The starting design was an 86-residue minibinder that laid two helices against a UPF0158 family protein. Every structure and every change in binding described here was computed, not measured.

Target sequence: MNLTQKQIAEIADWLDCGMTCYFHRPTGEIEWHPNPEDPFFDPEPWEQVIEKIENDWGNYERFEKMDSREVFEVMENFAHFISDLKFRERILDRLSNRKPFQNFKILIDSSAYREDWFDFKKEAYIQYVKRLIEERE

Starting binder sequence: DQEDRLDEFERMVAAFLAKFRNLDRLIEKRDDSPDGPGDDSPPDSDDEEDALFEAADNLDQLFRKFKRKLEEFRKERKKKEKKKKQ

Computed backbone of the complex, before any changes:
Amino acid sequence: MNLTQKQIAEIADWLDCGMTCYFHRPTGEIEWHPNPEDPFFDPEPWEQVIEKIENDWGNYERFEKMDSREVFEVMENFAHFISDLKFRERILDRLSNRKPFQNFKILIDSSAYREDWFDFKKEAYIQYVKRLIEERE
Amino acid sequence: DQEDRLDEFERMVAAFLAKFRNLDRLIEKRDDSPDGPGDDSPPDSDDEEDALFEAADNLDQLFRKFKRKLEEFRKERKKKEKKKKQ
Repeated sequence: MNLTQKQIAEIADWLDCGMTCYFHRPTGEIEWHPNPEDPFFDPEPWEQVIEKIENDWGNYERFEKMDSREVFEVMENFAHFISDLKFRERILDRLSNRKPFQNFKILIDSSAYREDWFDFKKEAYIQYVKRLIEERE
Repeated sequence: DQEDRLDEFERMVAAFLAKFRNLDRLIEKRDDSPDGPGDDSPPDSDDEEDALFEAADNLDQLFRKFKRKLEEFRKERKKKEKKKKQ
């Protein structure tokens, strides 16, 4: 299965937004919807998309977002790229505590590194999608 | 093409609403907890609270993607307006 870099980036973007994503092998079309396993998922706005995929299931490749452990690793890797040594040590300390996502996000959202984090996570998702494609060969 | 672009924006709005409703319900579930002073809550409630911030990060990315697509739409309209006047 050969996806273009543009298709890989598009899938990665949707996963980074918390969506489930599908690649249609015959056409190269990308479909997405919110995760049906979310506790309060409402299928009504998405019924046509879901039915479309189900009616041609054998031609769709499904992509799921990273689990929380995988995202934690991305946060930890990002912390090592922070140039401000005091802030880096603060982030790494907070990641070792309970509620690591909350602690990370509170600090990052109020910092000059917020946009760097978004860019880093997007790149990590691109590499994640490439790995998933390789594993399915 | 304009109709395809509207459908894309409508789907993104539906995705925003789905994420906001999910966050709102998770927040209501946490607020309905019995009065628990401080951070002595069980570890499972820590995971649920942490999930709120993971979901908020996903929502930040969805908003960034929406702004990028809106800017692309504005550039395309300006291009077409220039072409018509020439």

On binder helix 1, Arg11, Met12, Ala14 and Ala15 covered the target's Trp14, Trp32 and Trp46. Helix 2 ran from the target's Lys99 and Phe101, past Lys105, Phe118 and Cys17, to the acidic Glu10 and Asp13, forming salt bridges along the way.

In round 1, leucine in place of the binder's Lys65 boosted predicted affinity. The lysine had formed salt bridges with target Glu10 and Asp13 while lying against Asp13 and Trp14. Leucine gave up the bridges, stayed against Asp13 and Trp14, and also reached Cys17. Covering the tryptophan and cysteine with a nonpolar side chain was apparently worth more than the charge pairing. This variant became the running best.

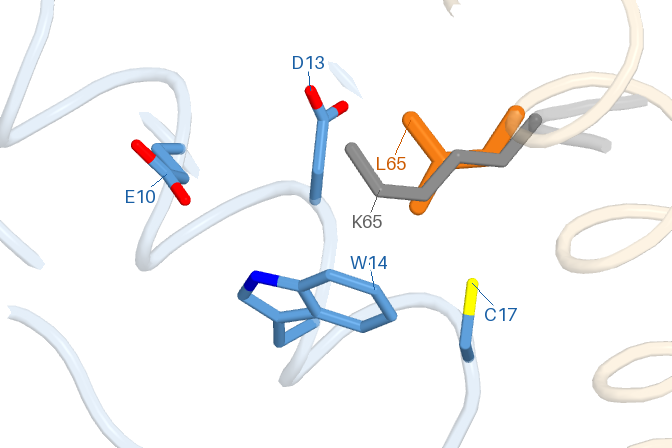
Leucine (orange) in place of binder Lys65 (gray), with target Glu10, Asp13, Trp14 and Cys17 in blue. The close-ups each come from a single predicted structure, whose polar contacts are dashed; the description keeps to bonds found in a majority of the models.

When round 2 introduced proline in place of Glu54 and methionine in place of Gln61, modelled binding held steady. Proline lost the glutamate's salt bridge to the target's own Lys65 and only grazed Phe101. Methionine kept the glutamine's place against target Asp16, Cys17 and Phe118, without its hydrogen bond to Asp16. Those polar links were perhaps dispensable, or their loss was offset. Neither edit was kept.

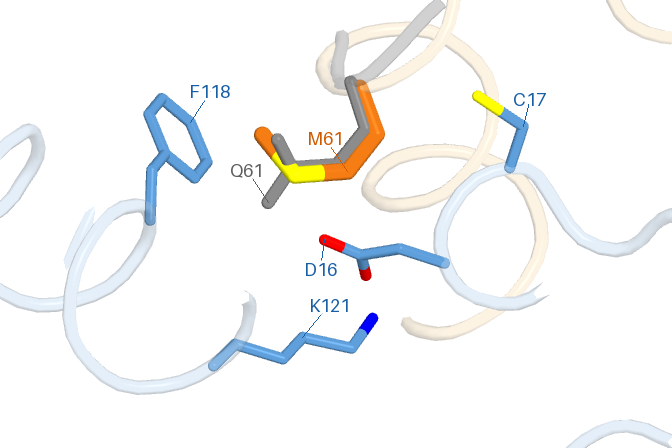
Methionine in place of Gln61, with target Asp16, Cys17, Phe118 and Lys121.

The round 3 variant, with alanine in place of Asp46 and tyrosine in place of Phe53, stayed level with the running best in predicted affinity. Alanine let go of target Arg98 and Lys99, including a salt bridge to Arg98. Tyrosine met target Gln102, Lys105 and Ile106 just as phenylalanine had. The pair was set aside.

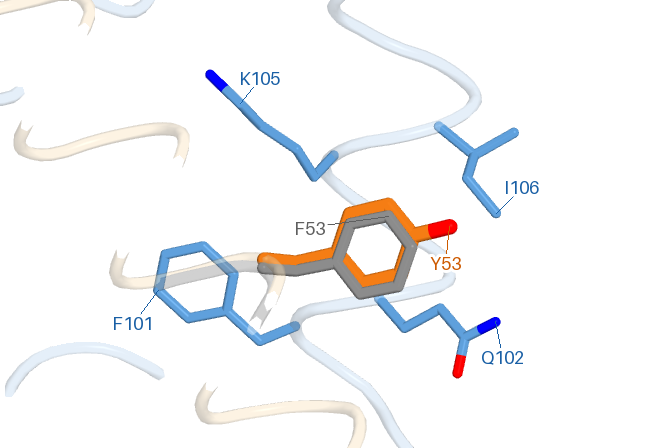
Tyrosine in place of Phe53, beside target Phe101, Gln102, Lys105 and Ile106.

In round 4, phenylalanine in place of Asp39 seemed inconsequential for computed binding. This binder loop position had no lasting contact with the target before or after, so the ring presumably had nothing to cover. Asp39 stayed.

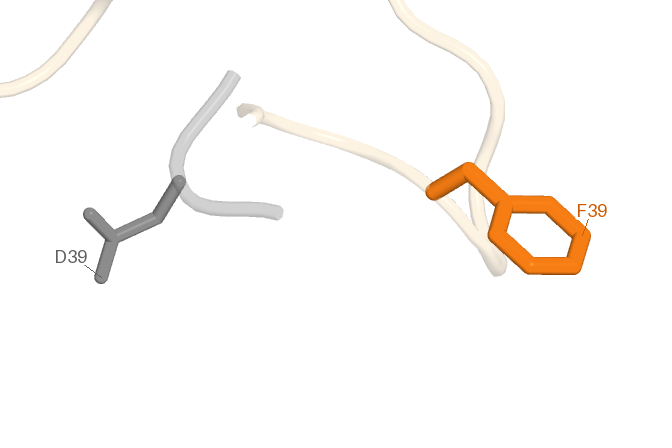
Phenylalanine in place of Asp39, with the old binder laid onto the new pose and no target residue near enough to draw.

Tyrosine in place of Lys19 and glutamine in place of Asn22, applied in round 5, yielded a binder predicted to be tighter. Lys19 had paired with target Asp38. Tyrosine instead hydrogen-bonded to the backbone of target Cys17, while keeping the contact with Met19. Asn22 had only skimmed the target loop from Asp38 to Phe40, whereas the longer glutamine rested on Pro39 and bonded to its backbone. Reaching these backbone groups plausibly helped, though the two contributions could not be separated. Both edits joined Leu65 in the running best.

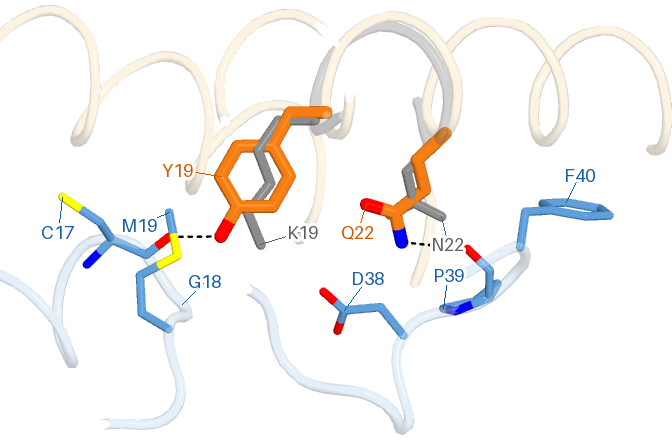
Tyrosine in place of Lys19 and glutamine in place of Asn22, with target Cys17 to Met19 and Asp38 to Phe40.

In round 6, leucine in place of Arg11 and glutamate in place of Pro42 left predicted affinity intact. Arginine had made a salt bridge with target Glu31 and a hydrogen bond to the Trp32 backbone. Leucine lost both but lay against Trp46 as well as Trp32, possibly an even trade of polar for nonpolar contact. Binder loop position 42 stayed clear of the target. Neither edit was carried forward.

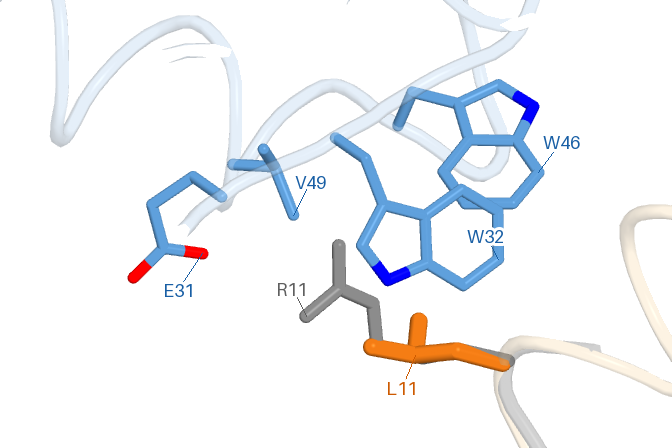
Leucine in place of Arg11, near target Glu31, Trp32, Trp46 and Val49.

When round 7 introduced tyrosine in place of Phe53 on its own, computed binding was steady. The ring, previously against target Gln102, now also touched Lys105, but its hydroxyl found no hydrogen-bond partner on the target. The running best kept phenylalanine.

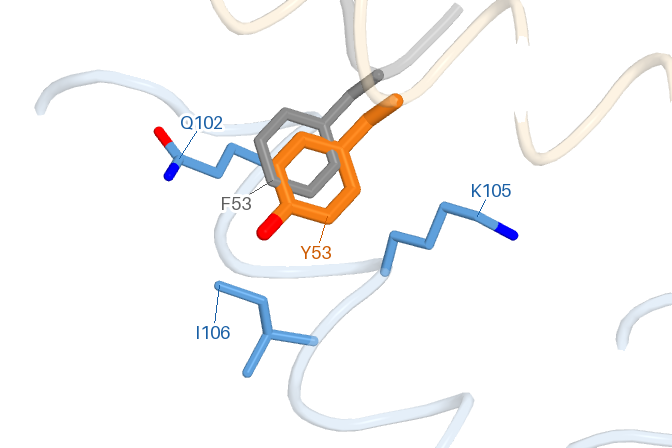
Tyrosine in place of Phe53, with target Gln102, Lys105 and Ile106.

The round 8 variant carried lysine in place of Met12 and glutamine in place of Lys29, and its predicted affinity sank far below the running best. Methionine had nestled against target Trp14 and Trp32. Lysine kept Trp32, left Trp14 and paired with Glu31. The pose shifted, and binder Arg11 lost its links to target Glu31 and the Trp32 backbone. Position 29 gave up only a faint touch on target Phe40. A charge placed among aromatic rings was therefore the likelier cause, although it was not tested alone. Both edits were discarded.

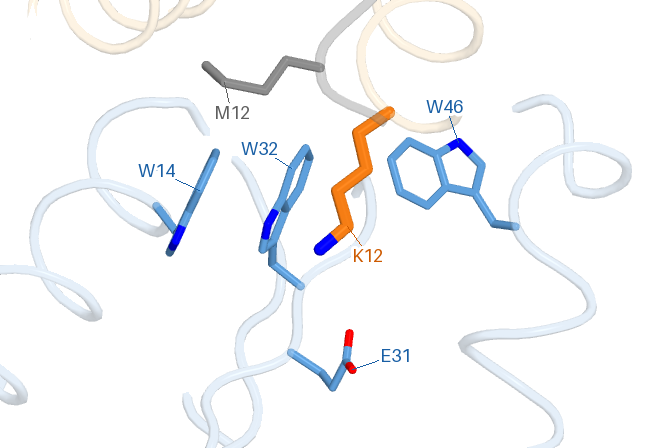
Lysine in place of Met12, with target Trp14, Glu31, Trp32 and Trp46.

In round 9, leucine in place of Arg25 and glutamine in place of Glu49 appeared to make no difference to modelled binding. Leucine leaned on target Phe40 as arginine had, suggesting that this contact needed no charge. Glutamine turned the salt bridge with target Lys99 into a hydrogen bond. The running best was unchanged.

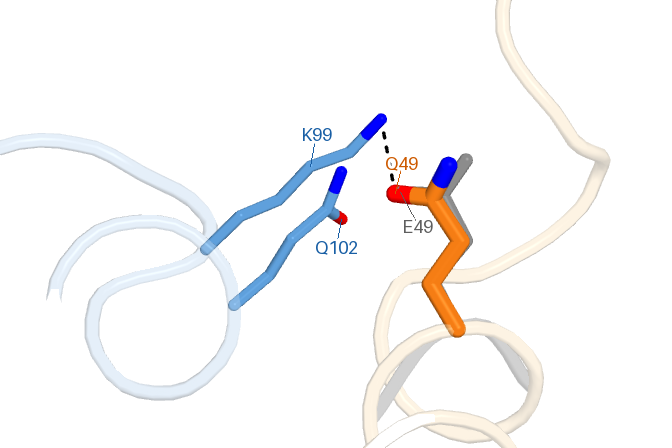
Glutamine in place of Glu49, beside target Lys99 and Gln102.

Valine in place of Arg25 and tryptophan in place of Asp60, applied in round 10, yielded a binder predicted to match the running best. Valine also reached target Phe40. Tryptophan exchanged the aspartate's salt bridge with target Arg114 for ring contact with Arg114 and Phe118, so the added surface may merely have repaid the lost pairing. Neither was retained.

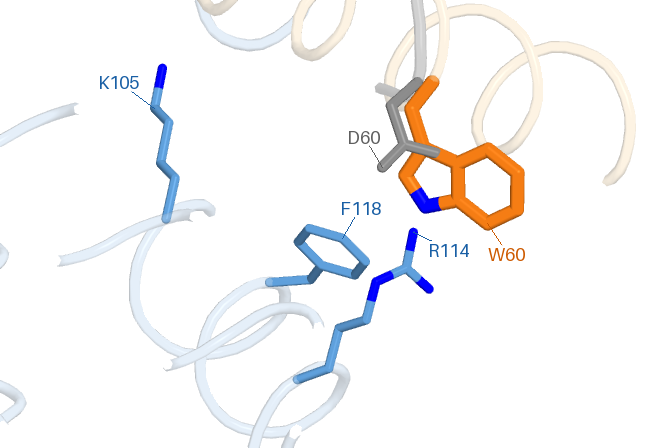
Tryptophan in place of Asp60, with target Lys105, Arg114 and Phe118.

In round 11, aspartate in place of Glu49 left expected affinity where it was. The shorter acid still formed the salt bridge with target Lys99, whose flexible side chain could probably accommodate either length. Glu49 stayed.

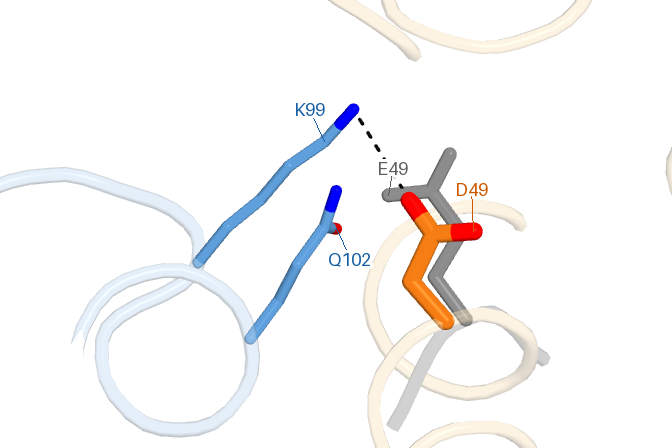
Aspartate in place of Glu49, near target Lys99 and Gln102.

When round 12 introduced serine in place of Ala15 and methionine in place of Asn58, predicted binding loosened. Alanine had sat against target Trp32 and Trp46, which serine only brushed. Methionine extended the asparagine's contact with target Cys17 to Gly18 and Lys65, while binder Tyr19 lost its hold on target Cys17 and Met19. A hydroxyl beside the tryptophans, crowding near the tyrosine, or both could have been responsible. The pair was dropped.

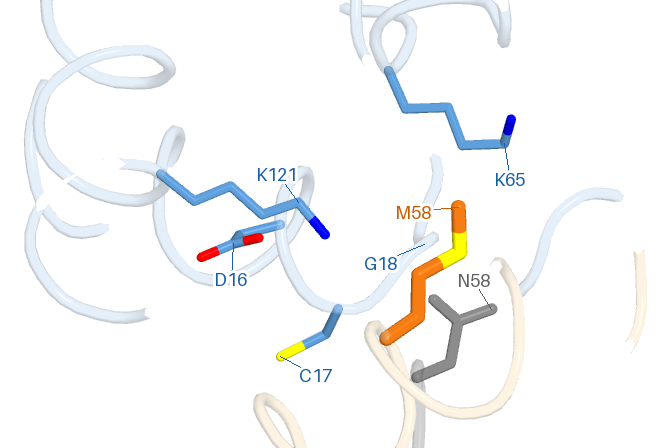
Methionine in place of Asn58, with target Asp16, Cys17, Gly18, Lys65 and Lys121.

The round 13 variant, with serine in place of Ala56, remained level with the running best in computed affinity. Serine touched target Lys105, where alanine had no consistent contact in the running best, and elsewhere binder Glu49 lost its bridge to target Lys99. The edit was not adopted.

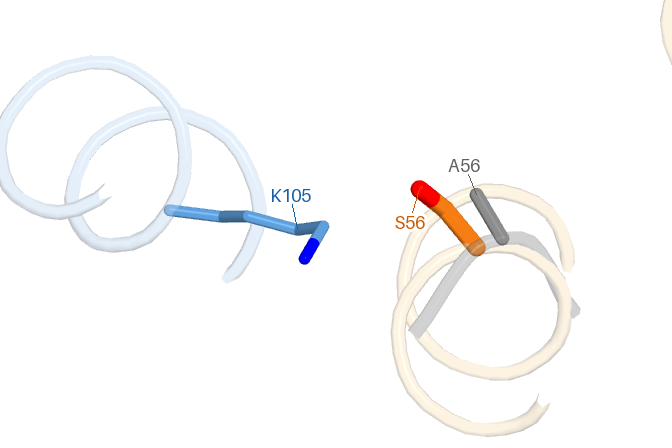
Serine in place of Ala56, beside target Lys105.

In round 14, serine in place of Ala15 and lysine in place of Glu54 seemed neutral for predicted binding. Serine kept target Trp46 but lost Trp32, and lysine swapped the salt bridge with target Lys65 for a hydrogen bond to Ser68. Serine was thus tolerated in this pairing, which hinted that the round 12 loss involved the methionine or that particular combination. Neither edit was kept.

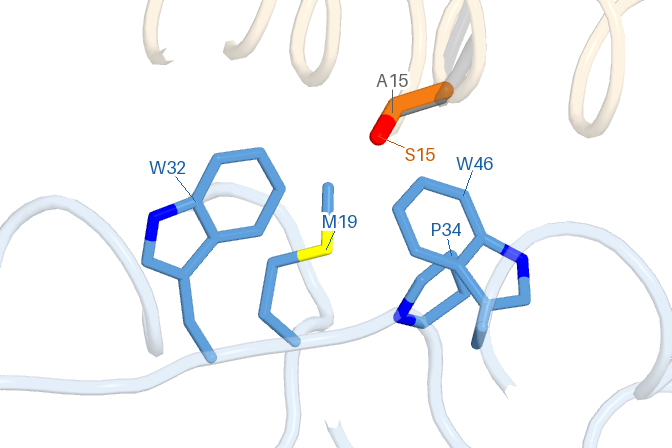
Serine in place of Ala15, with target Met19, Trp32, Pro34 and Trp46.

Round 15 applied isoleucine in place of Asp50, isoleucine in place of Leu52 and tyrosine in place of Phe53, yielding a tighter binder in the prediction. In the running best, Asp50 and Leu52 had made no stable contact. Now Ile50 lay against target Ser68 and Phe101, and Ile52 against Gln102. The ring at position 53 moved from target Gln102 to Met75, Phe101 and Lys105. Binder Glu49 traded its bridge to target Lys99 for hydrogen bonds with the Phe101 backbone and Gln102.

This stretch of helix 2 appeared to have settled onto the nonpolar patch around target Phe101. Tyrosine alone had made no difference in round 7, so the gain probably required one or both isoleucines. All three edits entered the running best.

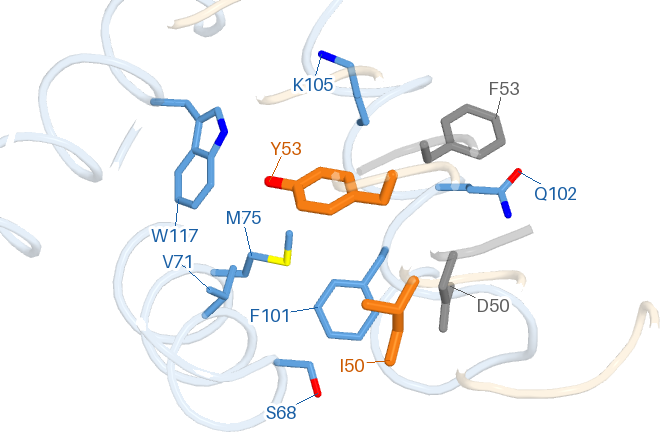
Tyrosine in place of Phe53 and isoleucine in place of Asp50, with target residues including Ser68, Met75, Phe101, Gln102 and Lys105.

In round 16, serine in place of Asp57 and serine in place of Gln61 preserved predicted affinity. Asp57 had paired with target Lys121 but also sat near the like-charged Asp16. Ser57 hydrogen-bonded to Lys121, so the loss of an attraction and a repulsion may have cancelled. Ser61 lost target Phe118, stayed against Asp16 and Cys17, and bonded to Lys121 and the Asp16 backbone. The serines were not carried forward.

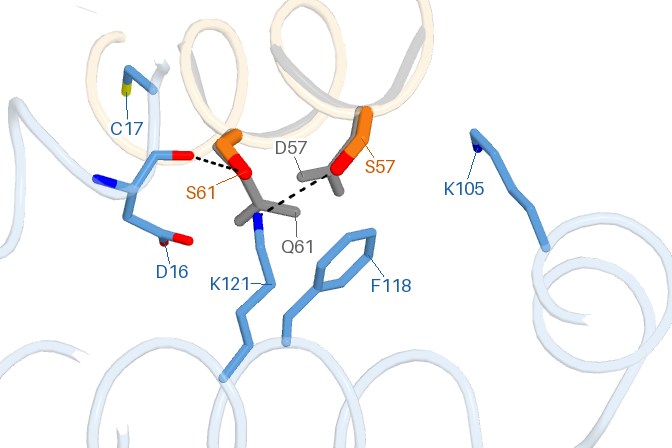
Serines in place of Gln61 and Asp57, with target Asp16, Cys17, Lys105, Phe118 and Lys121.

When round 17 introduced glutamate in place of Pro42 and aspartate in place of Glu49, modelled binding stayed much the same. The loop position, previously out of contact, only just reached target Arg98. Aspartate lay against target Lys99, Phe101 and Gln102 as Glu49 had, with rearranged hydrogen bonds to Gln102. The running best stood.

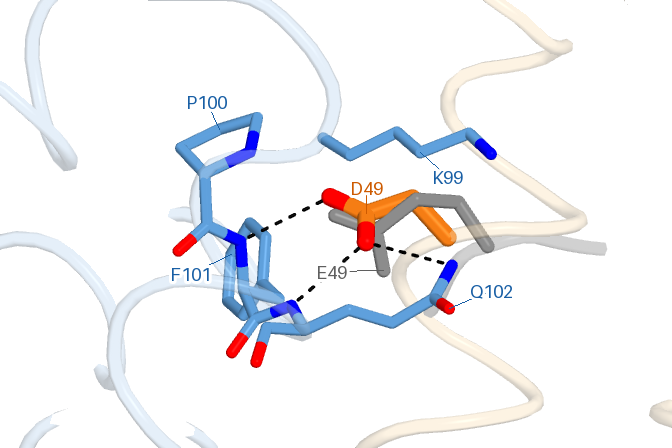
Aspartate in place of Glu49, with target Lys99, Pro100, Phe101 and Gln102.

The round 18 variant, with only aspartate in place of Glu49, also stayed level in predicted affinity. Aspartate again bonded to the backbones of target Phe101 and Gln102, at the start of a helix, where exposed amide groups generally suit either acid. Binder Ala14 and Ala15 lost touch with target Trp46, as they had in round 17, a distant change that the local contacts did not explain. The edit was not kept.

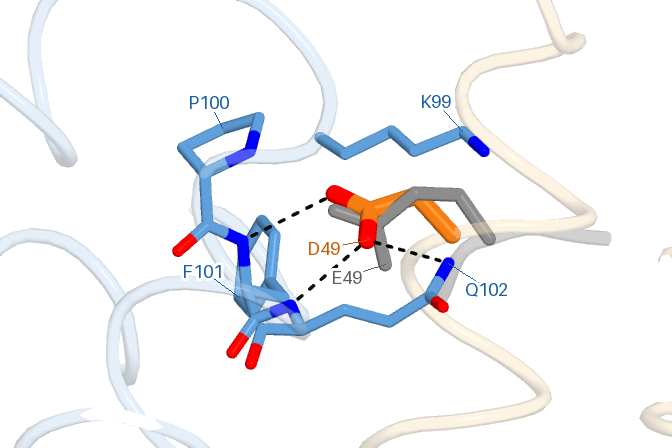
Aspartate in place of Glu49 as a single edit, beside target Lys99 to Gln102.

The best design overall was the round 15 variant, predicted to bind far better than the start. It carried Tyr19, Gln22, Ile50, Ile52, Tyr53 and Leu65.

Final binder sequence: DQEDRLDEFERMVAAFLAYFRQLDRLIEKRDDSPDGPGDDSPPDSDDEEIAIYEAADNLDQLFRLFKRKLEEFRKERKKKEKKKKQ

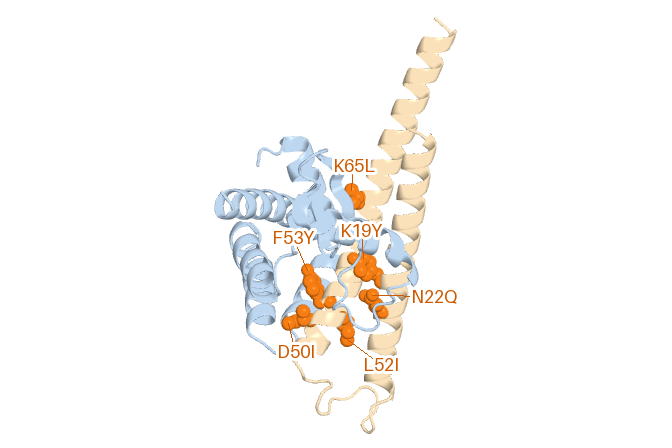
The whole final complex, with the target pale blue, the binder pale orange and the side chains that differ from the start as orange spheres.

Against this target, the predictions favored nonpolar cover for its aromatic and sulfur-containing residues. On binder helix 1, that meant keeping Met12 against target Trp14 and Trp32, with a small residue at position 15 beside Trp46. Binder Tyr19 and Gln22, long enough to hydrogen-bond to the target's backbone, were favored as a pair. On helix 2, the predictions preferred leucine at 65 over target Trp14 and Cys17, and the group of Ile50, Ile52 and Tyr53 around target Met75, Phe101 and Gln102.

The salt bridges from binder positions 11, 46, 49, 54, 57 and 60 could be exchanged with little predicted effect in the combinations tried, and edits at loop positions 39 and 42 offered nothing. The changes to avoid, each seen only alongside a second edit, were a charged side chain at position 12 and a bulkier one at 58 combined with a polar one at 15.